The surface this nanobody covers is an exposed β-strand on a metallopeptidase family protein from candidate-phyla bacteria, together with a neighbouring helix and nearby loops. CDR3 runs along the strand, backbone to backbone, while CDR1, CDR2 and several framework residues lie against the surrounding surface.

Target sequence: MDHKDFETLIADAVNSLPQSIRDKIRNVAFLVDENTMGNLLGLYHGVPNTHKPLYHPFLPDTITIYRKTIEQEARSAGEQLEKVVKRVVWHEIGHHLGFGEKKIRELEKKWAKEERI

Starting nanobody: EVQLVESGGGVVQPGGSLRLSCAASGFNLRNSVLMWYRQAAGIERELIAAITINGATYYVDSVKGRFTISRDNSENTMYLQMNSLRAEDTGLYYCARLYVPPGDGRPEYGFGSWGQGTLVTVSS

Modelled complex:
């Protein structure tokens, strides 16, 4: 799949989130990595500091999306590529919003009920 | 088409200097947040330096005071001046920019466009 087409899948995933969640996303850079990092599908890297503007004003949090690993996951699971991308993007956005893994899994279920078609 | 092309990498002794360049085409650098990432073997790409549209700069602690990010809007080129290089600075260096894809540009997010990377090797 073309790099630009993959970015479209990521944008669609973000736009499928409930508006209340989309309104909380701030200054995030999505980076599509053509290399692999073990079995990682996505990775959030941010500065978790309430004084963020004092040390890192205007710097985006980074969400890395590992294209090849995601494509393999979709093939292995027999799942549409866009659904795997959405699941990964939603998960990493949960990290951006400051939630732990258990809470993110709960929120993903809630977001799926509120998803825009 | 948006392209970023890194150059200026090479082999250098510890304590040495290199200047990396990132030539942009298909967009104006002055309208983007610009970033340098580096990637050591087996490690994810790390953000190490950034410059905002208004010229504010950011550096991770491991490069602060040694590296300087800058841009020349008239040449549509970004630079990373690297001084006092250390062995741990070895890796592929990528420039990136933050952009918003066409269509719905909300929420406040964007994509990094990558260059191909330029290799920096610091060895004695």
């Amino acid at each position: 799949m073309d790099h630009k087409d993959f970015e479209t899948l990521i944008a669609d995933a973000v736009n499928s989130l409930p508006q209340s969640i989309r309104d909380k996303i701030r200054n995030v850079a999505f980076l599509v990595d053509e290399n692999t990092m073990g079995n990682l599908l996505g990775l959030y890297h941010g500065v978790p500091n309430t004084h963020k503007p004092l040390y890192h004003p205007f710097l985006p949090d980074t969400i890395t999306i590992y294209r090849k690993t995601i494509e393999q996951e979709a093939r292995s699971a027999g799942e549409q590529l866009e659904k795997v991308v959405k699941r990964v993007v939603w998960h990493e956005i949960g990290h951006h919003l400051g939630f732990g893994e258990k809470k993110i899994r709960e929120l993903e279920k809630k977001w799926a009920k509120e998803e825009r078609i | 088409e948006v392209q970023l092309v890194e150059s200026g990498g090479g082999v250098v002794q510890p304590g040495g200097s290199l200047r990396l360049s990132c030539a942009a085409s298909g967009f104006n650098l002055r309208n983007s947040v610009l970033m340098w990432y580096r990637q050591a073997a087996g490690i994810e790409r790390e953000l190490i330096a950034a410059i905002t549209i208004n010229g504010a700069t950011y550096y991770v602690d491991s490069v602060k005071g040694r590296f300087t990010i800058s841009r020349d809007n008239s040449e549509n080129t970004m630079y990373l001046q690297m001084n006092s290089l250390r062995a741990e600075d070895t890796g592929l260096y990528y420039c990136a920019r933050l952009y918003v894809p066409p269509g719905d540009g909300r929420p406040e997010y964007g994509f990094g466009s990558w260059g191909q990377g330029t290799l920096v090797t610091v060895s004695s």

Numbering runs sequentially along each chain and follows no antibody scheme. All structures and outcomes are computed, and none has been confirmed by experiment. Each variant is built on the baseline, the best binder so far, and compared with it.

Once A50L, D104L and Y109N are made, the predicted interaction is severely undermined. In the baseline, the binder's Y109 lies across target V14, V28 and F30, its A50 meets target L59, and its D104 has no stable partner. Asparagine may suit that hydrophobic patch poorly, but the variant cannot be placed reliably and the effects cannot be separated.

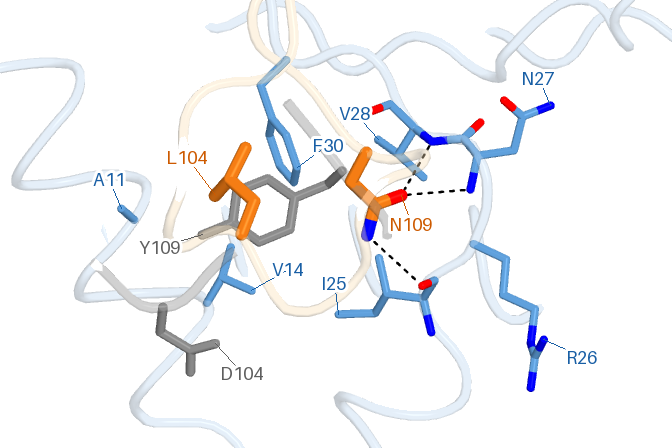
Y109N and D104L near target V14, V28 and F30, with old side chains gray, new ones orange and target residues blue. Dashes in these pictures mark polar contacts in a single prediction; a bond that most other predictions lack is treated as absent in the text.

The binder bearing M35Y, E108F and Y109T is predicted to engage the target less tightly than the baseline does. Besides removing the tyrosine ring at 109, it replaces a methionine resting on target P60 and a glutamate whose backbone pairs with target N27 and V28. The new contacts are too uncertain to read.

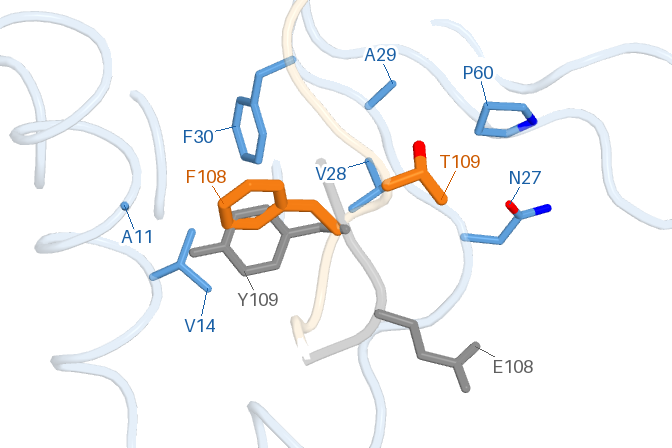
Y109T and E108F beside target V14, N27, V28 and F30.

The F111P variant is predicted to bind far worse. The phenylalanine sits between the target's helix and strand, against E7, I10, A11 and F30, and the variant finds no convincing pose. Proline presumably leaves that space unfilled and may also distort the paired CDR3 backbone.

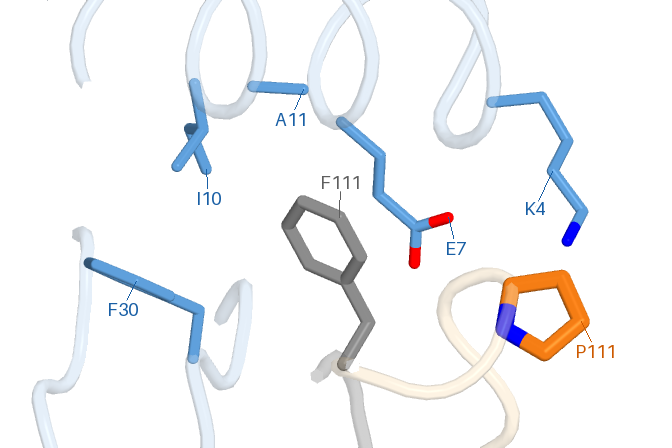
F111P laid onto the baseline pose, with target E7, I10, A11 and F30.

The modelled grip of the Y109T variant loosens. No dependable pose emerges, but threonine seems too short to span target V14, V28 and F30 as the ring does, a loss this baseline apparently cannot absorb.

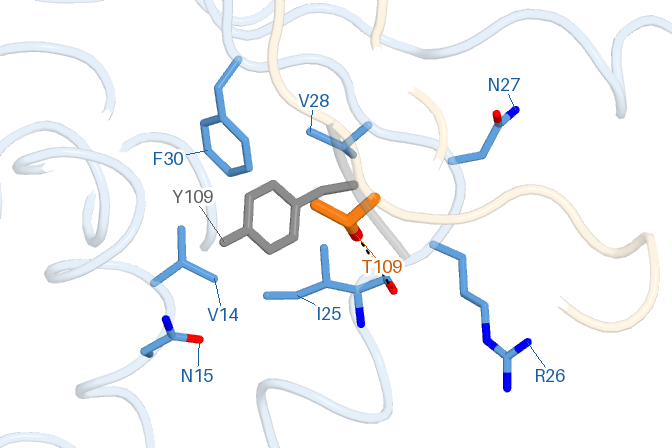
Y109T facing target V14, V28 and F30.

Pairing P107F with Y109T is expected to disfavor complex formation. The binder's P107 only grazes target I25, and a ring placed there does not make up for the one removed at 109. Where the new side chains settle is unclear.

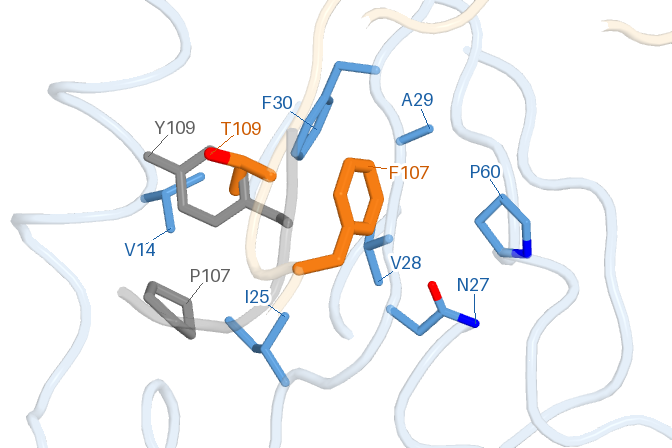
Y109T and P107F near target V14, I25, V28 and F30.

Carrying Y109F and F111R, the binder is expected to attach much less firmly, and its placement is uncertain. Position 109 keeps its ring, so suspicion falls on the arginine, which would bring a charge against target I10 and F30, though neither substitution is isolated here.

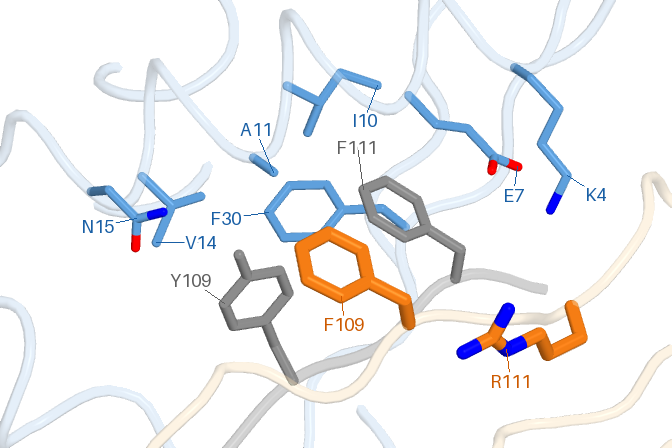
Y109F and F111R laid onto the baseline pose, with target E7, I10, V14 and F30.

Once F111K is made, the computed interaction is badly weakened, leaving no trustworthy pose. Target E7 might look like a partner for lysine, but the rest of the site, I10, A11 and F30, is nonpolar and seems to need a broad hydrophobic face.

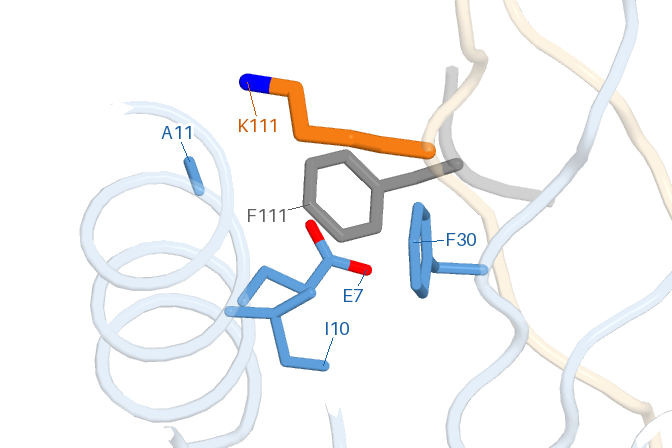
F111K among target E7, I10, A11 and F30.

The binder bearing L98I is predicted to engage the target more tightly, and it becomes the baseline. Leucine at this CDR3 position touches only target A29, whereas isoleucine also reaches L31 and P60, perhaps because its branch lies closer to the backbone. The pose shifts: the binder's G112 and W114 pair with the backbone of target V32, and its V2 meets target H3. In exchange, framework Y37 lets go of target L31 and T62, and framework E44 leaves target L43.

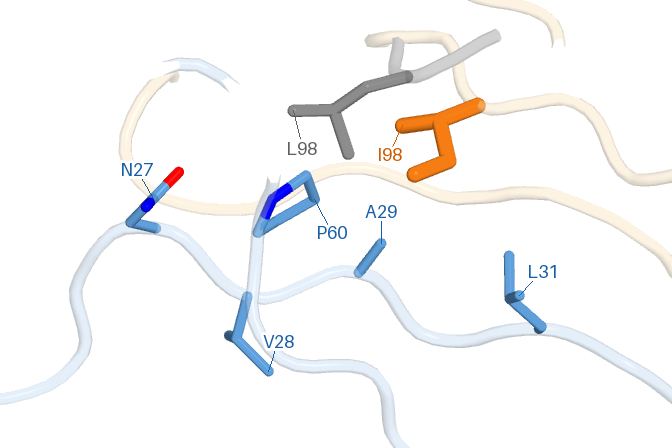
L98I against target A29, L31 and P60.

The variant with V33I and Y109T is predicted to bind better, and both substitutions are carried forward. In CDR1, I33 brushes target L59, where valine had no steady contact, while T109 keeps only target F30. The binder's A50 gains contact with target L59 as its L47 loses it, and its T52 leaves target F58. These contacts do not readily explain the gain. Y109T hurt the starting design, so V33I or the shifted pose may change what position 109 has to supply.

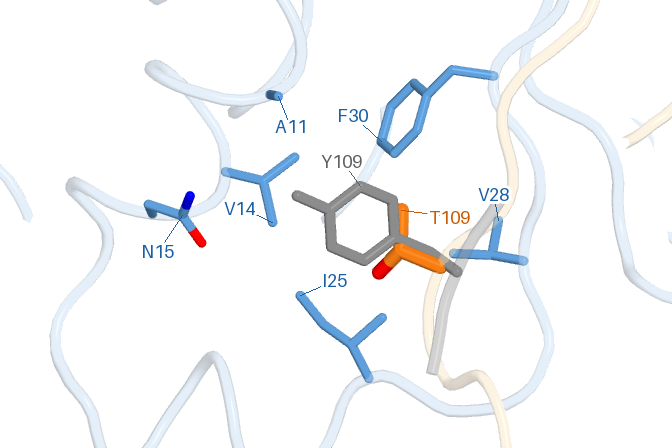
Y109T near target A11, V14, V28 and F30.

With I98V, R106L and E108F, the predicted grip neither tightens nor loosens appreciably, so the baseline stays. Position 108 gives up a salt bridge to target R26 and backbone bonds to N27 and V28. In a shifted pose, its new ring covers target A11, V14, V28 and F30, much of the patch the binder's Y109 once occupied. Meanwhile, V98 loses target L31 and L106 just skims target A11. The added packing plausibly offsets the losses.

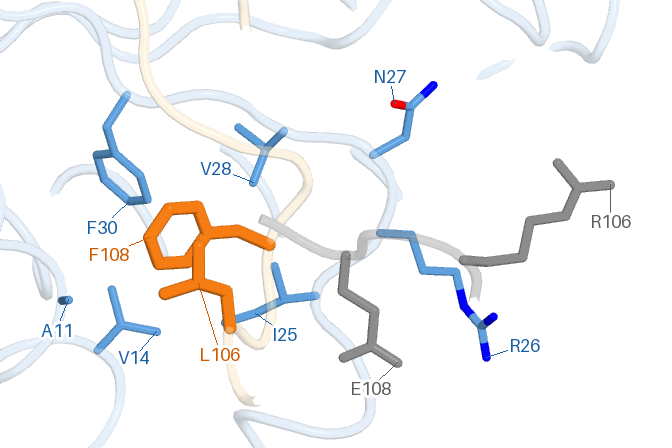
E108F and R106L beside target A11, V14, R26 and F30.

Together, I33W, E108Y and G112M are predicted to disfavor complex formation strongly, and no reliable pose remains. The binder's G112 pairs with the backbone of target F30 and V32, where a side chain may be hard to accommodate. A bulky tryptophan near target L59, or the lost salt bridge to target R26, could also be responsible.

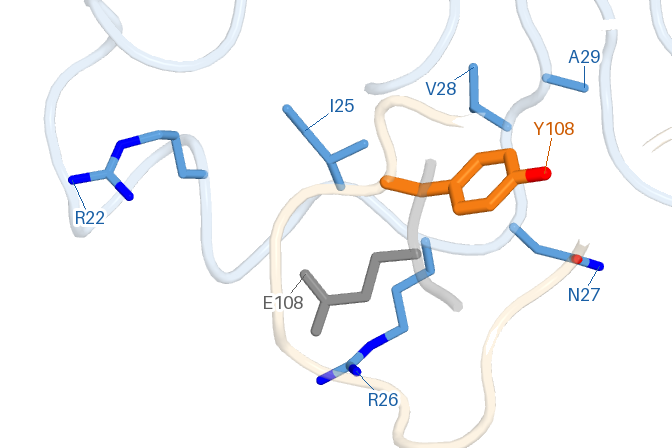
E108Y near target R22, R26, N27 and V28.

Carrying I98V and E108P, the binder is expected to attach far less firmly. Its contacts cannot be read, but valine at 98 was tolerated in another combination, which points toward the proline. Lacking an amide hydrogen and restricting the backbone, it could disrupt pairing with target N27 and V28.

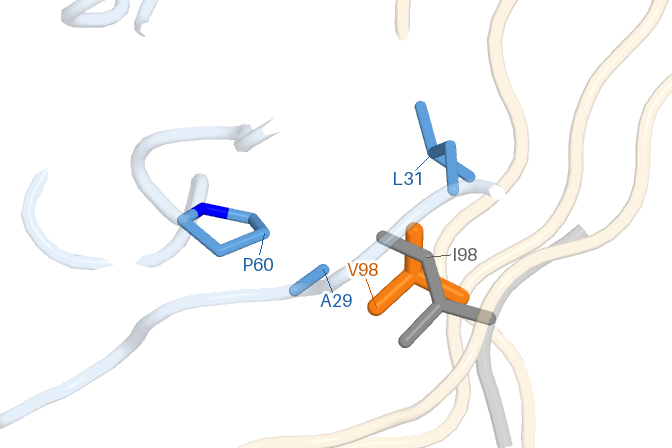
I98V beside target A29, L31 and P60.

Once Y58A, T109Y and G110M are made, the predicted interaction is strengthened, and this variant becomes the baseline. The restored Y109 again spans target V14, V28 and F30. The binder's M110 keeps glycine's backbone bonds to target V28 and F30 and adds a flexible nonpolar side chain against A29 and P60. In CDR2, A58 retains target H56 but loses P57, and the binder's E108 gains a salt bridge to target R22. Fuller packing on both faces of the strand is a reasonable explanation, though no single substitution can take the credit.

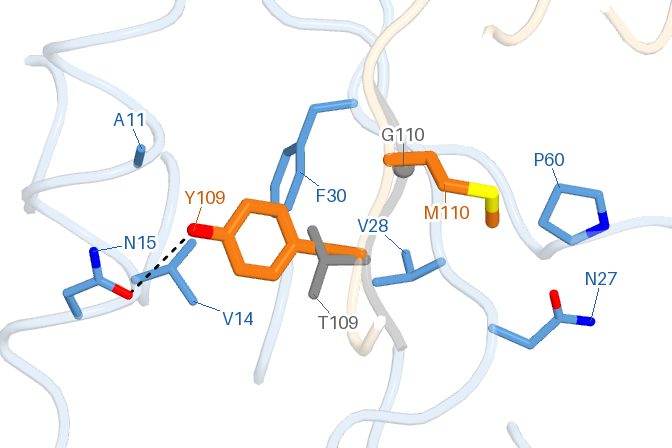
G110M and T109Y with target V14, V28, F30 and P60.

With R106G, G112K and S113Y, the modelled grip loosens sharply. Glycine at 106 forfeits a hydrogen bond to the backbone of target F58. The new K112 reaches target L31 and T62 but loses its backbone bond to V32, while Y113 trades serine's glancing contacts for packing and a hydrogen bond with target E7. As the pose shifts, the binder's I98, Y109 and W114 lose target L31, V28 and T64, respectively. The new contacts seem to come at the expense of the fit along the strand.

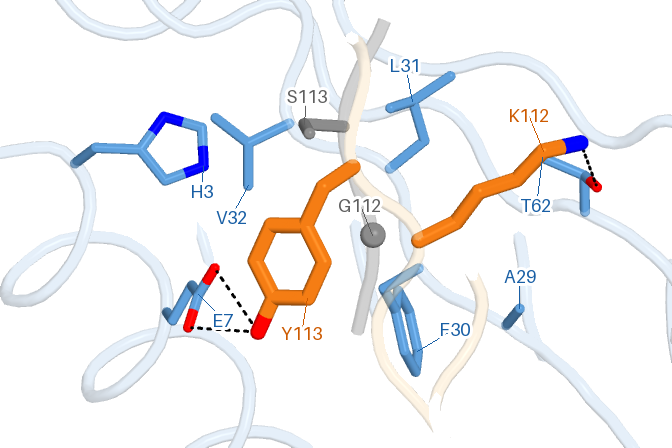
G112K and S113Y near target E7, L31, V32 and T62.

F111W is expected to leave complex formation about unaffected, and the baseline keeps phenylalanine. Tryptophan holds target E7, I10 and F30 but not A11, and the binder's I98, G112 and G115 lose contacts with target L31, V32 and N35, respectively. The site appears to accept a larger aromatic ring without rewarding it.

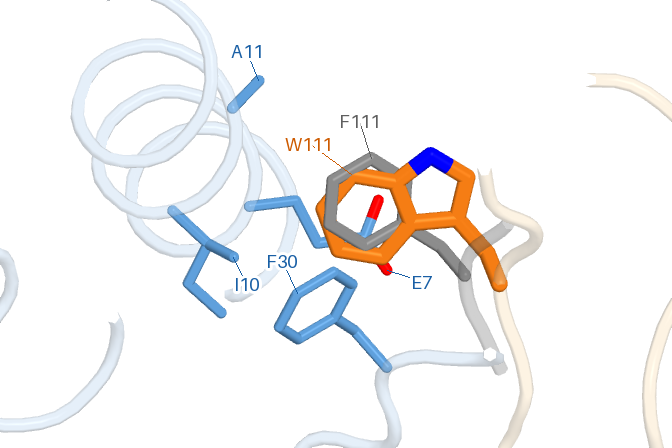
F111W among target E7, I10, A11 and F30.

The variant with A58Y, I98V and E108F is predicted to bind worse. Tyrosine at 58 touches target H56 just as alanine does, and V98 keeps target A29 but loses L31 and P60. Phenylalanine at 108 exchanges the salt bridge to target R22 and the backbone bond to N27 for packing against V14 and I25. With the binder's Y109 back in place, a second ring may have less to offer. New contacts from its L47 to target L59 and its Y99 to target E7 evidently do not compensate.

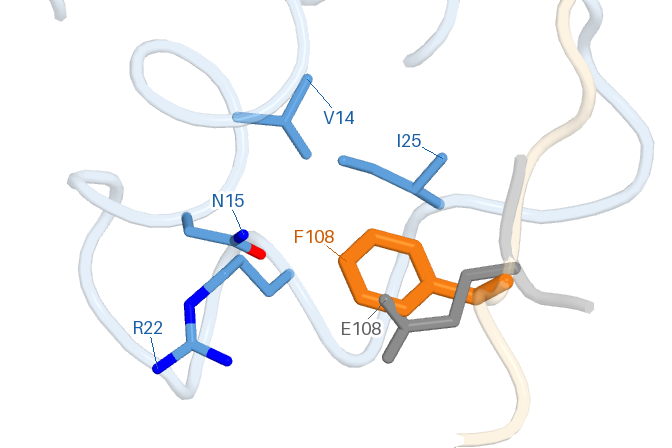
E108F beside target V14, N15, R22 and I25.

The best design overall carries V33I, Y58A, L98I and G110M. It is predicted to bind far better than the start, with moderate confidence in the modelled interface.

Its sequence: EVQLVESGGGVVQPGGSLRLSCAASGFNLRNSILMWYRQAAGIERELIAAITINGATAYVDSVKGRFTISRDNSENTMYLQMNSLRAEDTGLYYCARIYVPPGDGRPEYMFGSWGQGTLVTVSS

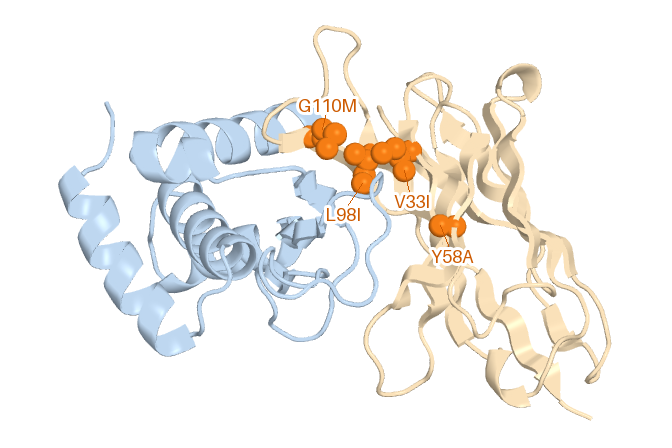
The whole final complex, with the target pale blue, the binder pale orange and side chains that differ from the start as orange spheres.

For this target, the predictions favor a CDR3 whose backbone pairs with target N27, V28, F30 and V32 while its side chains cover the nonpolar surface on either side. Binder position 111 needs an aromatic ring, phenylalanine or tryptophan, between helix and strand, and isoleucine serves better than leucine at 98, against target A29, L31 and P60. The best combination adds tyrosine at 109, methionine at 110 and a glutamate at 108 within reach of a target arginine, although the need for a ring at 109 depends on context. The predictions argue against proline or positive charge at 111. Less certainly, because these appear only alongside other substitutions, they also argue against proline at 108 and long side chains in place of the binder's G112.